# Side-chain replacements in a minibinder against a PAS fold-3 domain

The starting design is a helical minibinder of 74 residues, and the prediction finds no reliable placement for it on its target, a PAS fold-3 domain-containing protein from Actinomycetes. All structures and binding outcomes here are computed, and none has been checked by experiment.

Target sequence: MDTTYLHSEHGVGTQPHRIAQPLAGDWSAQLGWFRFYFDDDRWVWSSQVERMHGYKPGTTAPSTLLLLSHVHLDDYQRVAATLYDARRKHHPFSSHHRIIDTRHHTHDVIMVGAPFYGADGTLLGTHGFWLDATPLTQARANNPATRAADKQRAEHRQQRIRAATQC

Starting design: SEEDELFEEFAEALKEYMLERLEKKKELTEDEGEKAELEQGKEEIEEFFKDPEFRKAIRLYFDSIGKEEFLANR

A model of the two together, with the target as the first chain:
């Protein structure tokens, strides 16, 4: 069973509240949409995407530079290449990468986009959504099969360390 | 093929999950402007999953997580 959702660590502690909000499982706060317009390098972020980056909704004028400035340094080149290729080749894309928000917290995000056309068939840009995958990453880490494999690797590594120190 | 069937199952589950989460948030908010934004988001998701180009993008994500991971978390 998955213990990362509303189910508390002790099975109790739920406050009586008409709106009980699952802290780790409220995916509605973790999903937002976007549009990107090629002709003026202009992004439109839904409130959820703004919050993922740490901005107060309605206070951001996102650009490709701003987007890339939030990308984790180790993911930067790959994300930039993905966006560049999608723009030049007009193809769908998916990118799973890390962003650093304005409070210096790291989020695992998935950005999925596809070409977006005007009513006359003119290619205008890309549209799609952002998904904060951090709760999915936590659920995967808590998967019993994954935990067993990790434990087995740790035990094997520990055995190798003990053997080496006894020499 | 088996992978095509698994992808269709994944795509439908992902769509339903996204729609459910936006509807839940819409029910919890009192601001009419935010409700309208959330409803527009649901309409966008419905249209996205009908678009063959968007489904290709979803397939890229599905392929990146691997079918064994999806099966383990069904």
């Amino acid at each position: 069973m998955d213990t990362t959702y509303l189910h508390s660590e002790h099975g109790v502690g739920t406050q009586p509240h008409r709106i009980a909000q699952p802290l780790a499982g409220d995916w509605s706060a973790q999903l937002g949409w976007f549009r990107f317009y090629f002709d003026d390098d202009r992004w439109v972020w839904s409130s959820q995407v703004e919050r993922m980056h740490g901005y107060k909704p309605g206070t951001t004028a996102p650009s490709t530079l701003l987007l890339l400035s939030h990308v984790h340094l180790d993911d930067y080149q790959r994300v930039a290449a993905t966006l560049y290729d999608a723009r030049r080749k007009h193809h769908p894309f998916s990118s799973h990468h890390r962003i650093i928000d304005t409070r210096h917290h790291t989020h695992d995000v998935i950005m999925v986009g596809a070409p977006f056309y005007g009513a006359d068939g003119t290619l205008l840009g890309t549209h799609g959504f952002w998904l904060d995958a951090t709760p999915l990453t936590q659920a995967r880490a808590n998967n019993p099969a994954t935990r067993a494999a990790d434990k087995q690797r740790a035990e094997h590594r520990q055995q190798r360390i003990r053997a080496a120190t006894q020499c | 093929s088996e992978e095509d069937e698994l992808f269709e199952e994944f795509a439908e589950a992902l769509k339903e999950y996204m729609l459910e989460r936006l509807e839940k948030k819409k029910e919890l908010t009192e601001d009419e402007g935010e409700k309208a934004e959330l409803e527009q988001g649901k309409e966008e998701i419905e249209e996205f999953f009908k678009d063959p180009e968007f489904r290709k993008a979803i397939r890229l994500y599905f392929d990146s997580i691997g079918k064994e991971e999806f099966l383990a978390n069904r």

Each trial alters the baseline, meaning the best design so far, and is compared with it. Replaced residues always belong to the binder.

Trial 1. Aspartate goes in place of Glu44 in helix 2, and tyrosine in place of Lys56 in helix 3. Neither original residue has a known partner, since the starting pose is unsettled. Predicted affinity is lower, and both replacements are dropped. The variant also lacks a reliable pose, so the loss cannot be traced to a contact or to either change.

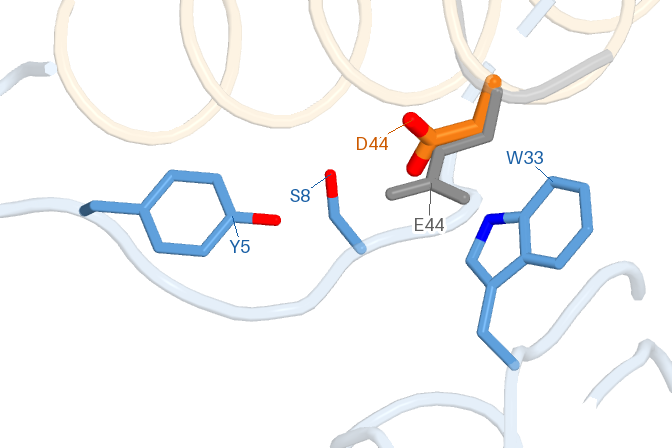
Aspartate in place of Glu44 near target Tyr5, Ser8 and Trp33, with the old binder laid onto the new pose; in close-ups the old side chain is gray, the new one orange and the target's residues blue. In every panel, a dashed line is a polar contact in that particular model; only those that persist from model to model count as bonds in the text.

Trial 2. Phenylalanine goes in place of Ile58, a helix 3 residue with no defined contacts. Computed binding is essentially unchanged, and isoleucine stays. The larger, aromatic side chain leaves the binder's placement uncertain.

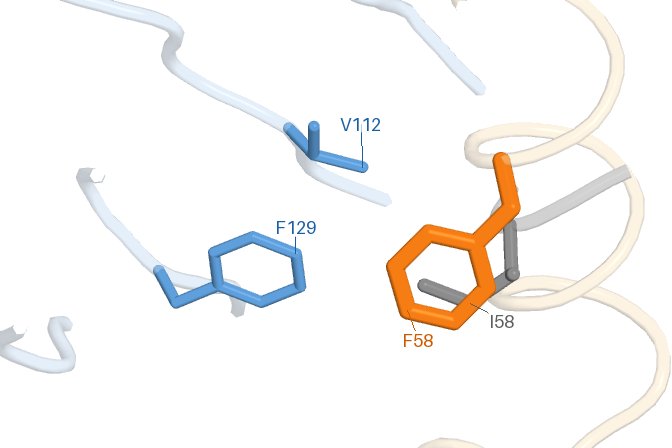
Phenylalanine in place of Ile58, with target Val112 and Phe129.

Trial 3. Glycine goes in place of Ala57, also in helix 3 and also without defined contacts. The replacement is expected to enhance affinity and enters the baseline. The binder now adopts a credible pose, with Gly57 grazing target Pro92, Phe93, Ser94 and Val112. Glycine usually destabilizes a helix, but removing the methyl group may let this one lie closer to the target's strands.

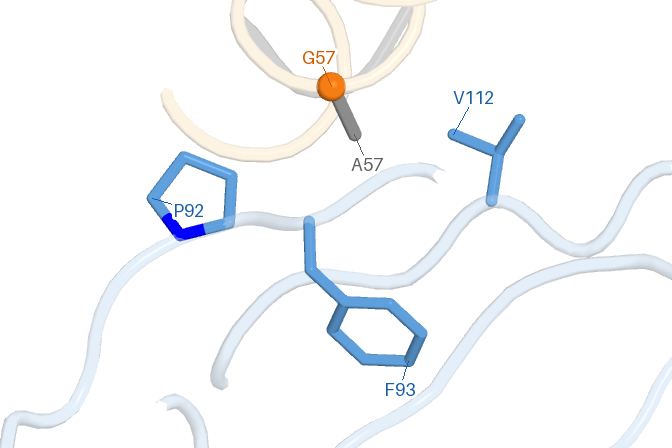
Glycine in place of Ala57 near target Pro92, Phe93 and Val112, with the old binder laid onto the new pose.

Trial 4. Tryptophan goes in place of Glu37, which hydrogen-bonds from helix 2 to target Ser47. The result is a large predicted loss, and glutamate is retained. The variant no longer docks reliably. An indole cannot accept hydrogen bonds as a carboxylate does, and it may be too bulky for this polar spot.

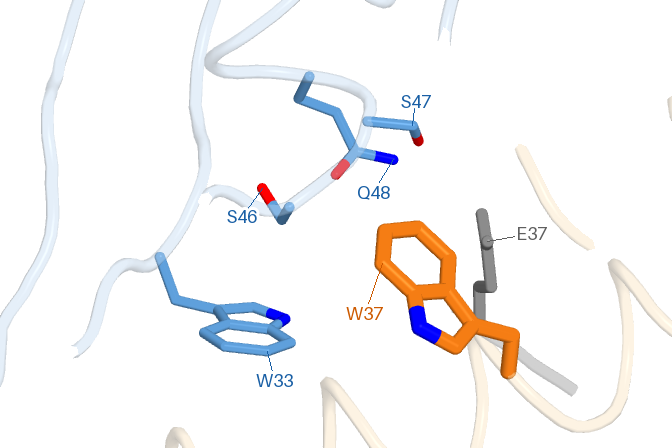
Tryptophan in place of Glu37 near target Trp33, Ser46, Ser47 and Gln48, with the variant laid onto the earlier design's pose.

Trial 5. Aspartate goes in place of Glu44, this time alone. The glutamate rests against target Trp33 and forms a salt bridge with target Arg35. Computed binding goes down sharply, so the baseline stands. The pose becomes uncertain again. Aspartate keeps the charge but is one methylene shorter, which suggests that reach or nonpolar surface matters here; it is also a poorer helix former.

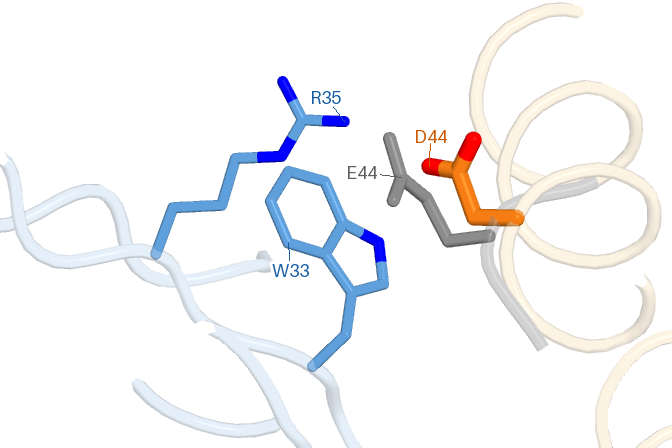
Aspartate in place of Glu44 near target Trp33 and Arg35, with the variant laid onto the earlier design's pose.

Trial 6. Tryptophan goes in place of Phe48, a helix 2 residue lying against target Trp33, His127 and Gly128. Predicted affinity is much higher, and Trp48 is carried forward. The indole contacts target Trp33, Gly128 and Phe129, and the pose shifts. Binder Arg21 gains a hydrogen bond to target Gln30, and binder Glu37 meets target Trp33 and Ser46. Binder Tyr17 and Ile58 leave target Trp27 and Phe129, respectively. The broader ring probably better fills the space that Gly128 leaves among its aromatic neighbors.

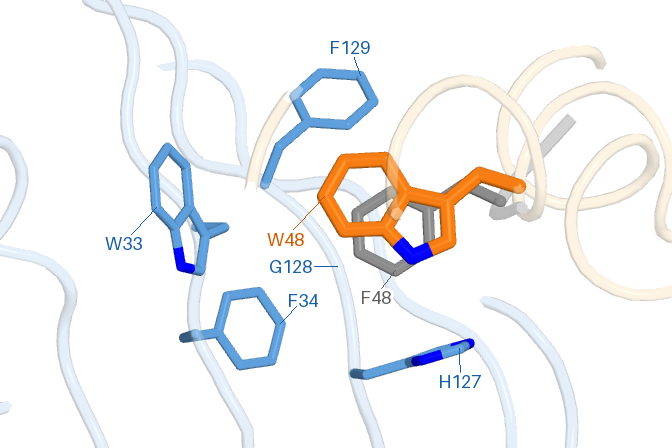
Tryptophan in place of Phe48, with target Trp33, Phe34, His127, Gly128 and Phe129.

Trial 7. Tryptophan goes in place of Glu68 in helix 4, which has no lasting contact with the target. The variant scores below the baseline and is set aside. Trp68 finds no partner either. As the pose moves, binder Ile58 and Phe70 reach target Phe129 and Ile19, while the bond from binder Arg21 to target Gln30 disappears. Any effect appears indirect, and the contacts do not clearly explain it.

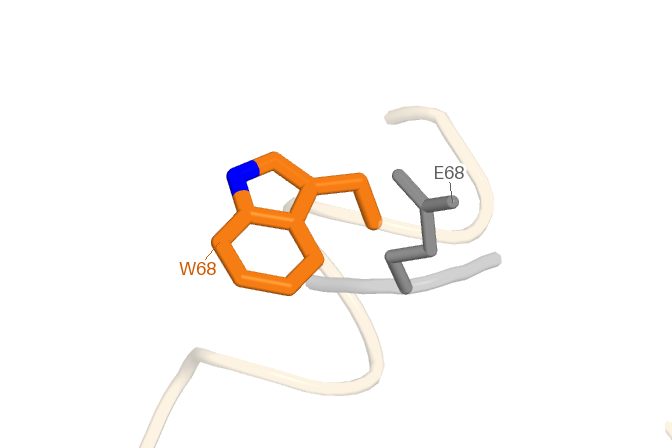
Tryptophan in place of Glu68, with the old binder laid onto the new pose and no target residue close enough to draw.

Trial 8. Methionine goes in place of Phe54 in helix 3, whose ring covers target Val112, Gly113, Ala114, His127, Gly128 and Phe129. Predicted affinity holds about level, and phenylalanine remains. Met54 keeps only Ala114, His127 and Gly128. In the shifted pose, binder Ile58 reaches target Phe129 and binder Tyr17 bonds to the backbone of target Leu23, while binder Arg21, Glu37 and Glu53 give up contacts. A flexible nonpolar chain seems adequate here, perhaps because Ile58 covers part of the vacated surface.

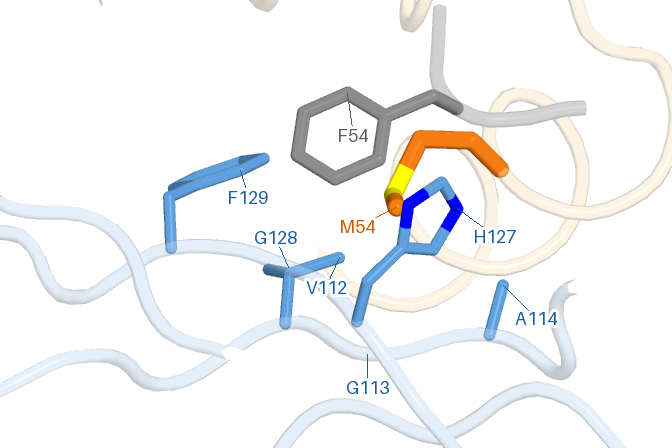
Methionine in place of Phe54, with target Val112 to Ala114 and His127 to Phe129.

Trial 9. In helix 1, methionine goes in place of Phe10, which has no persistent target contact, and aspartate in place of Lys25, which brushes target Ser28. The pair is expected to reduce affinity greatly, and neither is kept. Met10 meets target Ile19, and Asp25 lightly touches target Ala29, Leu31 and Gln48. The binder shifts and picks up other contacts, but its Glu53 loses target Pro92 and Tyr117, and its Arg21 loses target Gln30. Either the charge reversal or altered packing within the binder could be responsible.

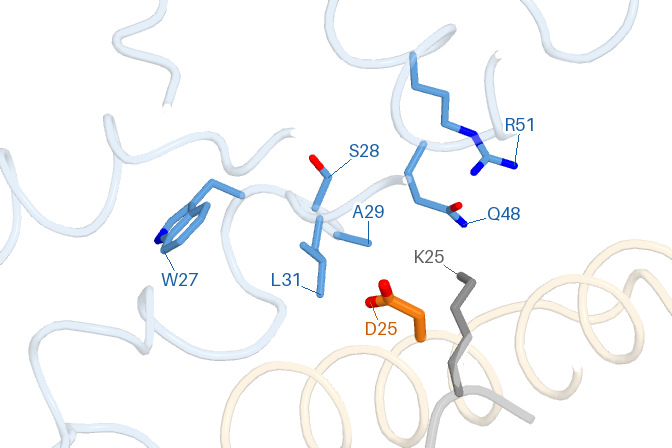
Aspartate in place of Lys25, with target Trp27, Ser28, Ala29, Leu31, Gln48 and Arg51.

Trial 10. Arginine goes in place of Lys24, a helix 1 residue without a steady partner, and leucine in place of Glu44, which pairs with target Arg35. Computed binding goes up, and both replacements join the baseline. Arg24 only skims target Gln21, whereas Leu44 trades the salt bridge for contact with target Trp33. With the pose adjusted, binder Trp48 hydrogen-bonds to target His127 and binder Tyr17 reaches target Leu136. Nonpolar contact with Trp33 would fit both this result and the loss with aspartate, but the shares of Leu44 and Arg24 cannot be separated.

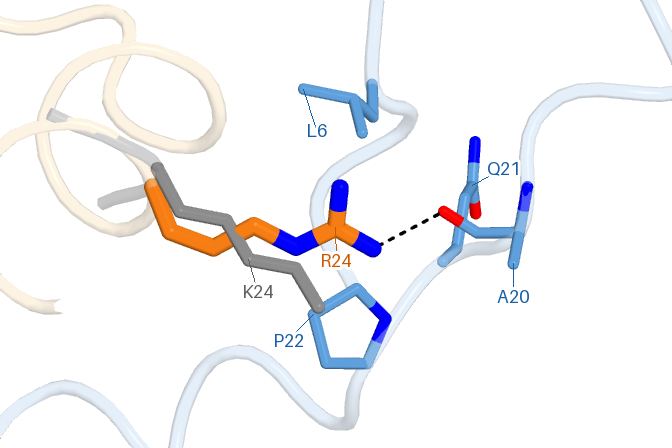
Arginine in place of Lys24 near target Leu6, Ala20, Gln21 and Pro22, with the old binder laid onto the new pose.

Trial 11. Glutamate goes in place of Gln40, which makes glancing contact with target Trp33 from helix 2. The variant scores alongside the baseline and is not adopted. Glu40 settles against Trp33 and forms a salt bridge with target Arg35, while binder Tyr17 slips off target Leu136. The ion pair may add little because water competes for both charges.

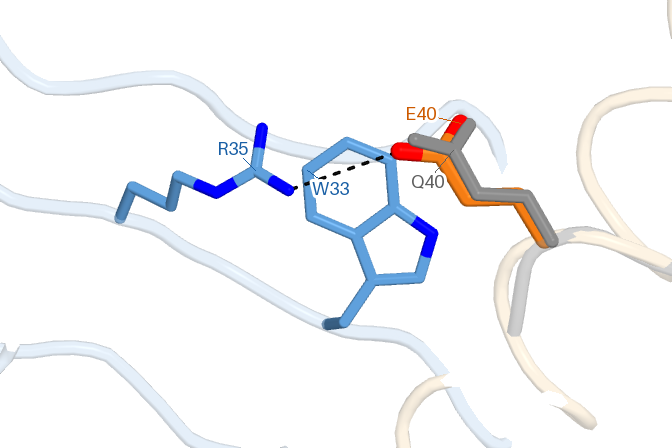
Glutamate in place of Gln40 near target Trp33 and Arg35, with the old binder laid onto the new pose.

Trial 12. Alanine goes in place of Leu28, a helix 1 residue that does not engage the target. There is no clear predicted gain or loss, and leucine stays. Ala28 is likewise unengaged, which probably explains the tolerance. In the altered pose, binder Leu14 meets target Leu23 and binder Tyr17 leaves target Leu136.

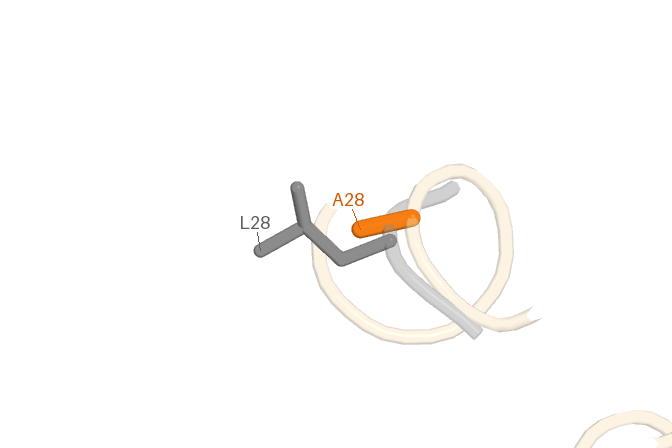
Alanine in place of Leu28, with the old binder laid onto the new pose and no target residue close enough to draw.

Trial 13. Aspartate goes in place of Glu69, which forms a salt bridge from helix 4 to target Arg140. Computed binding hardly moves, and the baseline keeps glutamate. The pose shifts, and Asp69 pairs with target Arg157 instead. This arginine-rich stretch of the target apparently offers a partner to an acid of either length.

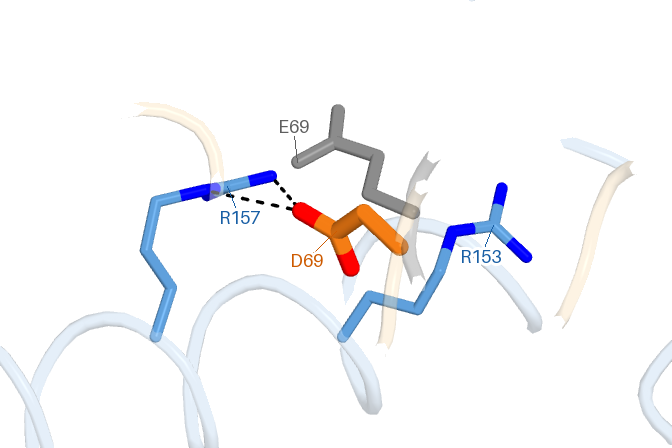
Aspartate in place of Glu69 near target Arg153 and Arg157, with the old binder laid onto the new pose.

Trial 14. Tryptophan goes in place of both Arg21 and Phe54. Arg21 leans on target Trp27 from helix 1, and Phe54 spans target Val112 to Ala114 and His127 to Phe129. The outcome is a predicted loss, and both replacements are discarded. Trp21 contacts target Ala29, Gln30, Leu31 and Gln48 and bonds to the Ala29 backbone, but Trp54 retains only Ala114 and Phe129. Binder Ile58 moves onto target Val112 and Phe129, while binder Trp48 loses Phe129 and binder Tyr17 loses target Leu136. An indole may be too large where phenylalanine and methionine both fit, although Trp21 could also be the cause.

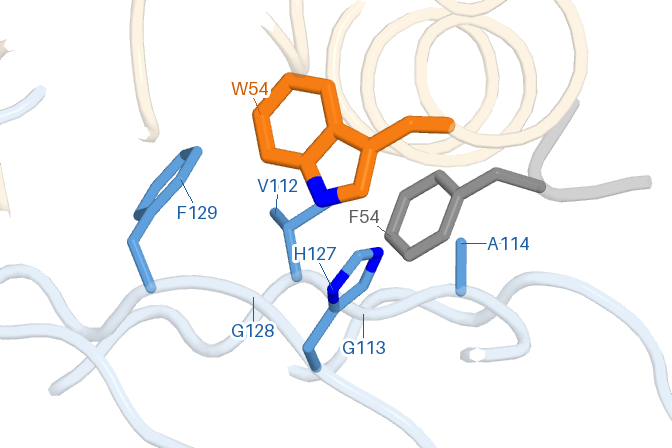
Tryptophan in place of Phe54, with target Val112 to Ala114 and His127 to Phe129.

Trial 15. Phenylalanine goes in place of Trp48 and alanine in place of Gly57, restoring the starting residues. Trp48 contacts target Trp33 and His127 to Phe129, with a hydrogen bond to His127, and Gly57 grazes target Pro92 to Ser94, Val112 and Gly113. Predicted affinity is far lower, so the baseline is unchanged. Phe48 loses Trp33 and the hydrogen bond, and Ala57 touches only Pro92. Among other shifts, binder Phe54 comes away from target Gly113 and His127. Trials 3 and 6 suggest that both reversals contribute, with the methyl group perhaps holding helix 3 off the strands.

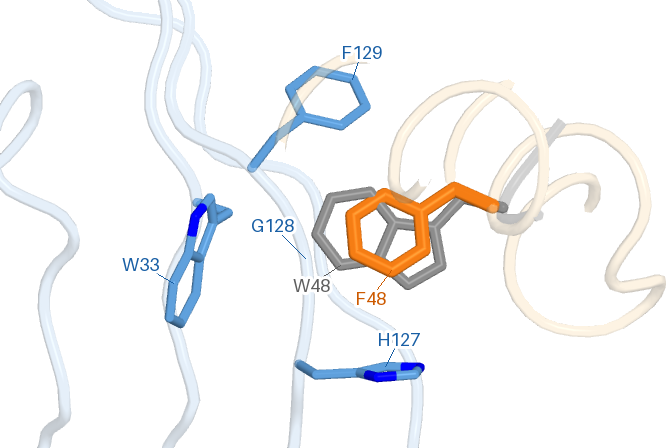
Phenylalanine in place of Trp48, with target Trp33, His127, Gly128 and Phe129.

Trial 16. Arginine goes in place of Lys25, which now rests on target Ser28. The replacement is expected to leave affinity much the same, and lysine is retained. In a shifted pose, Arg25 keeps that contact and adds a hydrogen bond to the Ser28 backbone, but it lies near target Arg51. Repulsion between the positive charges may offset the new bond.

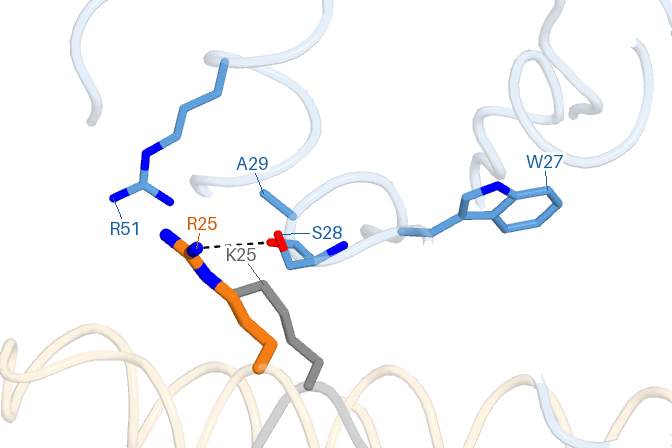
Arginine in place of Lys25, with target Trp27, Ser28, Ala29 and Arg51.

Trial 17. Glutamine goes in place of Glu23, a helix 1 residue with no sustained target contact. The variant scores about even with the baseline and is not carried forward. Gln23 also stays clear of the target, so the charge here seems unimportant. Binder Tyr17 again parts from target Leu136 as the pose moves.

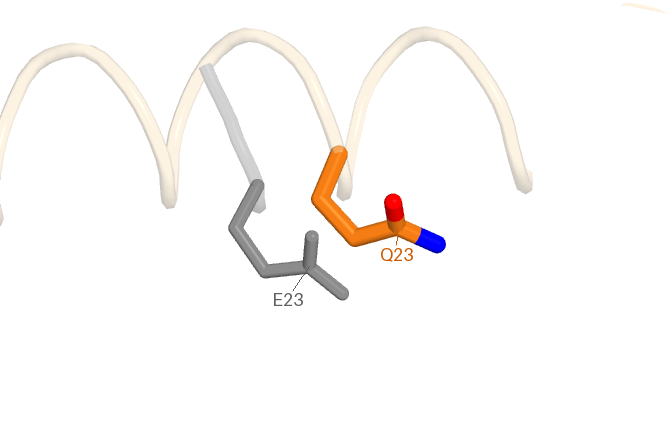
Glutamine in place of Glu23, with no target residue close enough to draw.

The best design is the one from trial 10, which differs from the start by Arg24, Leu44, Trp48 and Gly57. Its predicted affinity is far higher than that of the starting design, and its interface is modelled with confidence.

Final design: SEEDELFEEFAEALKEYMLERLERKKELTEDEGEKAELEQGKELIEEWFKDPEFRKGIRLYFDSIGKEEFLANR

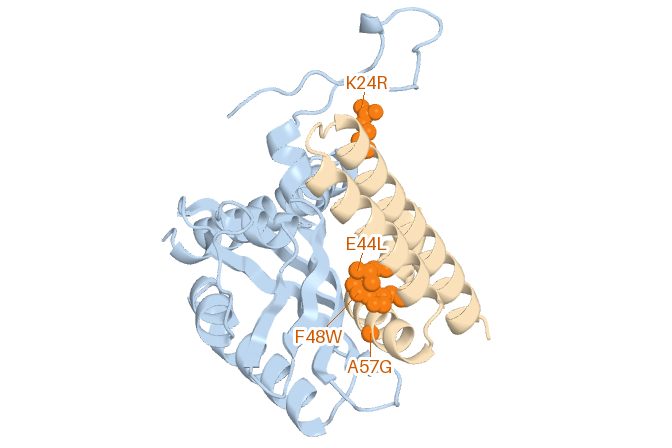
The final complex, with the target in pale blue, the binder in pale orange and the side chains that differ from the start as orange spheres.

The predictions favor a binder that covers the target's strands around Trp33, Val112 to Ala114 and His127 to Phe129 with nonpolar side chains of well-matched size. At binder position 48 they favor tryptophan, which spans target Trp33 to Phe129 and can hydrogen-bond to His127. Position 54 takes phenylalanine or methionine, and position 57 does best as glycine, probably to allow a close approach. Leucine at 44 suits target Trp33, though it is tested only together with Arg24. Glutamate is favored at 37 for its hydrogen bonds to target Ser47.

Other contacts surround this center, most of them not probed singly. Binder Met18 and Leu22 lie on target Leu31, while binder Glu53, Lys56, Leu60 and Tyr61 line the surface formed by target Pro92, Phe93, Ile110 and Pro115. Binder Glu34 and Glu69 pair with target Arg51 and Arg140. The modelled interface tolerates conservative replacements at binder positions 23, 25, 40 and 69, and the contact of binder Tyr17 with target Leu136 appears dispensable.

The predictions argue against tryptophan at binder positions 37 and 68, aspartate at 44, and a return to Phe48 and Ala57. Met10 with Asp25, and Trp21 with Trp54, are disfavored as pairs. An added salt bridge or hydrogen bond at the rim brings no clear predicted gain in these trials, so the computed results favor attention to the fit against the strands.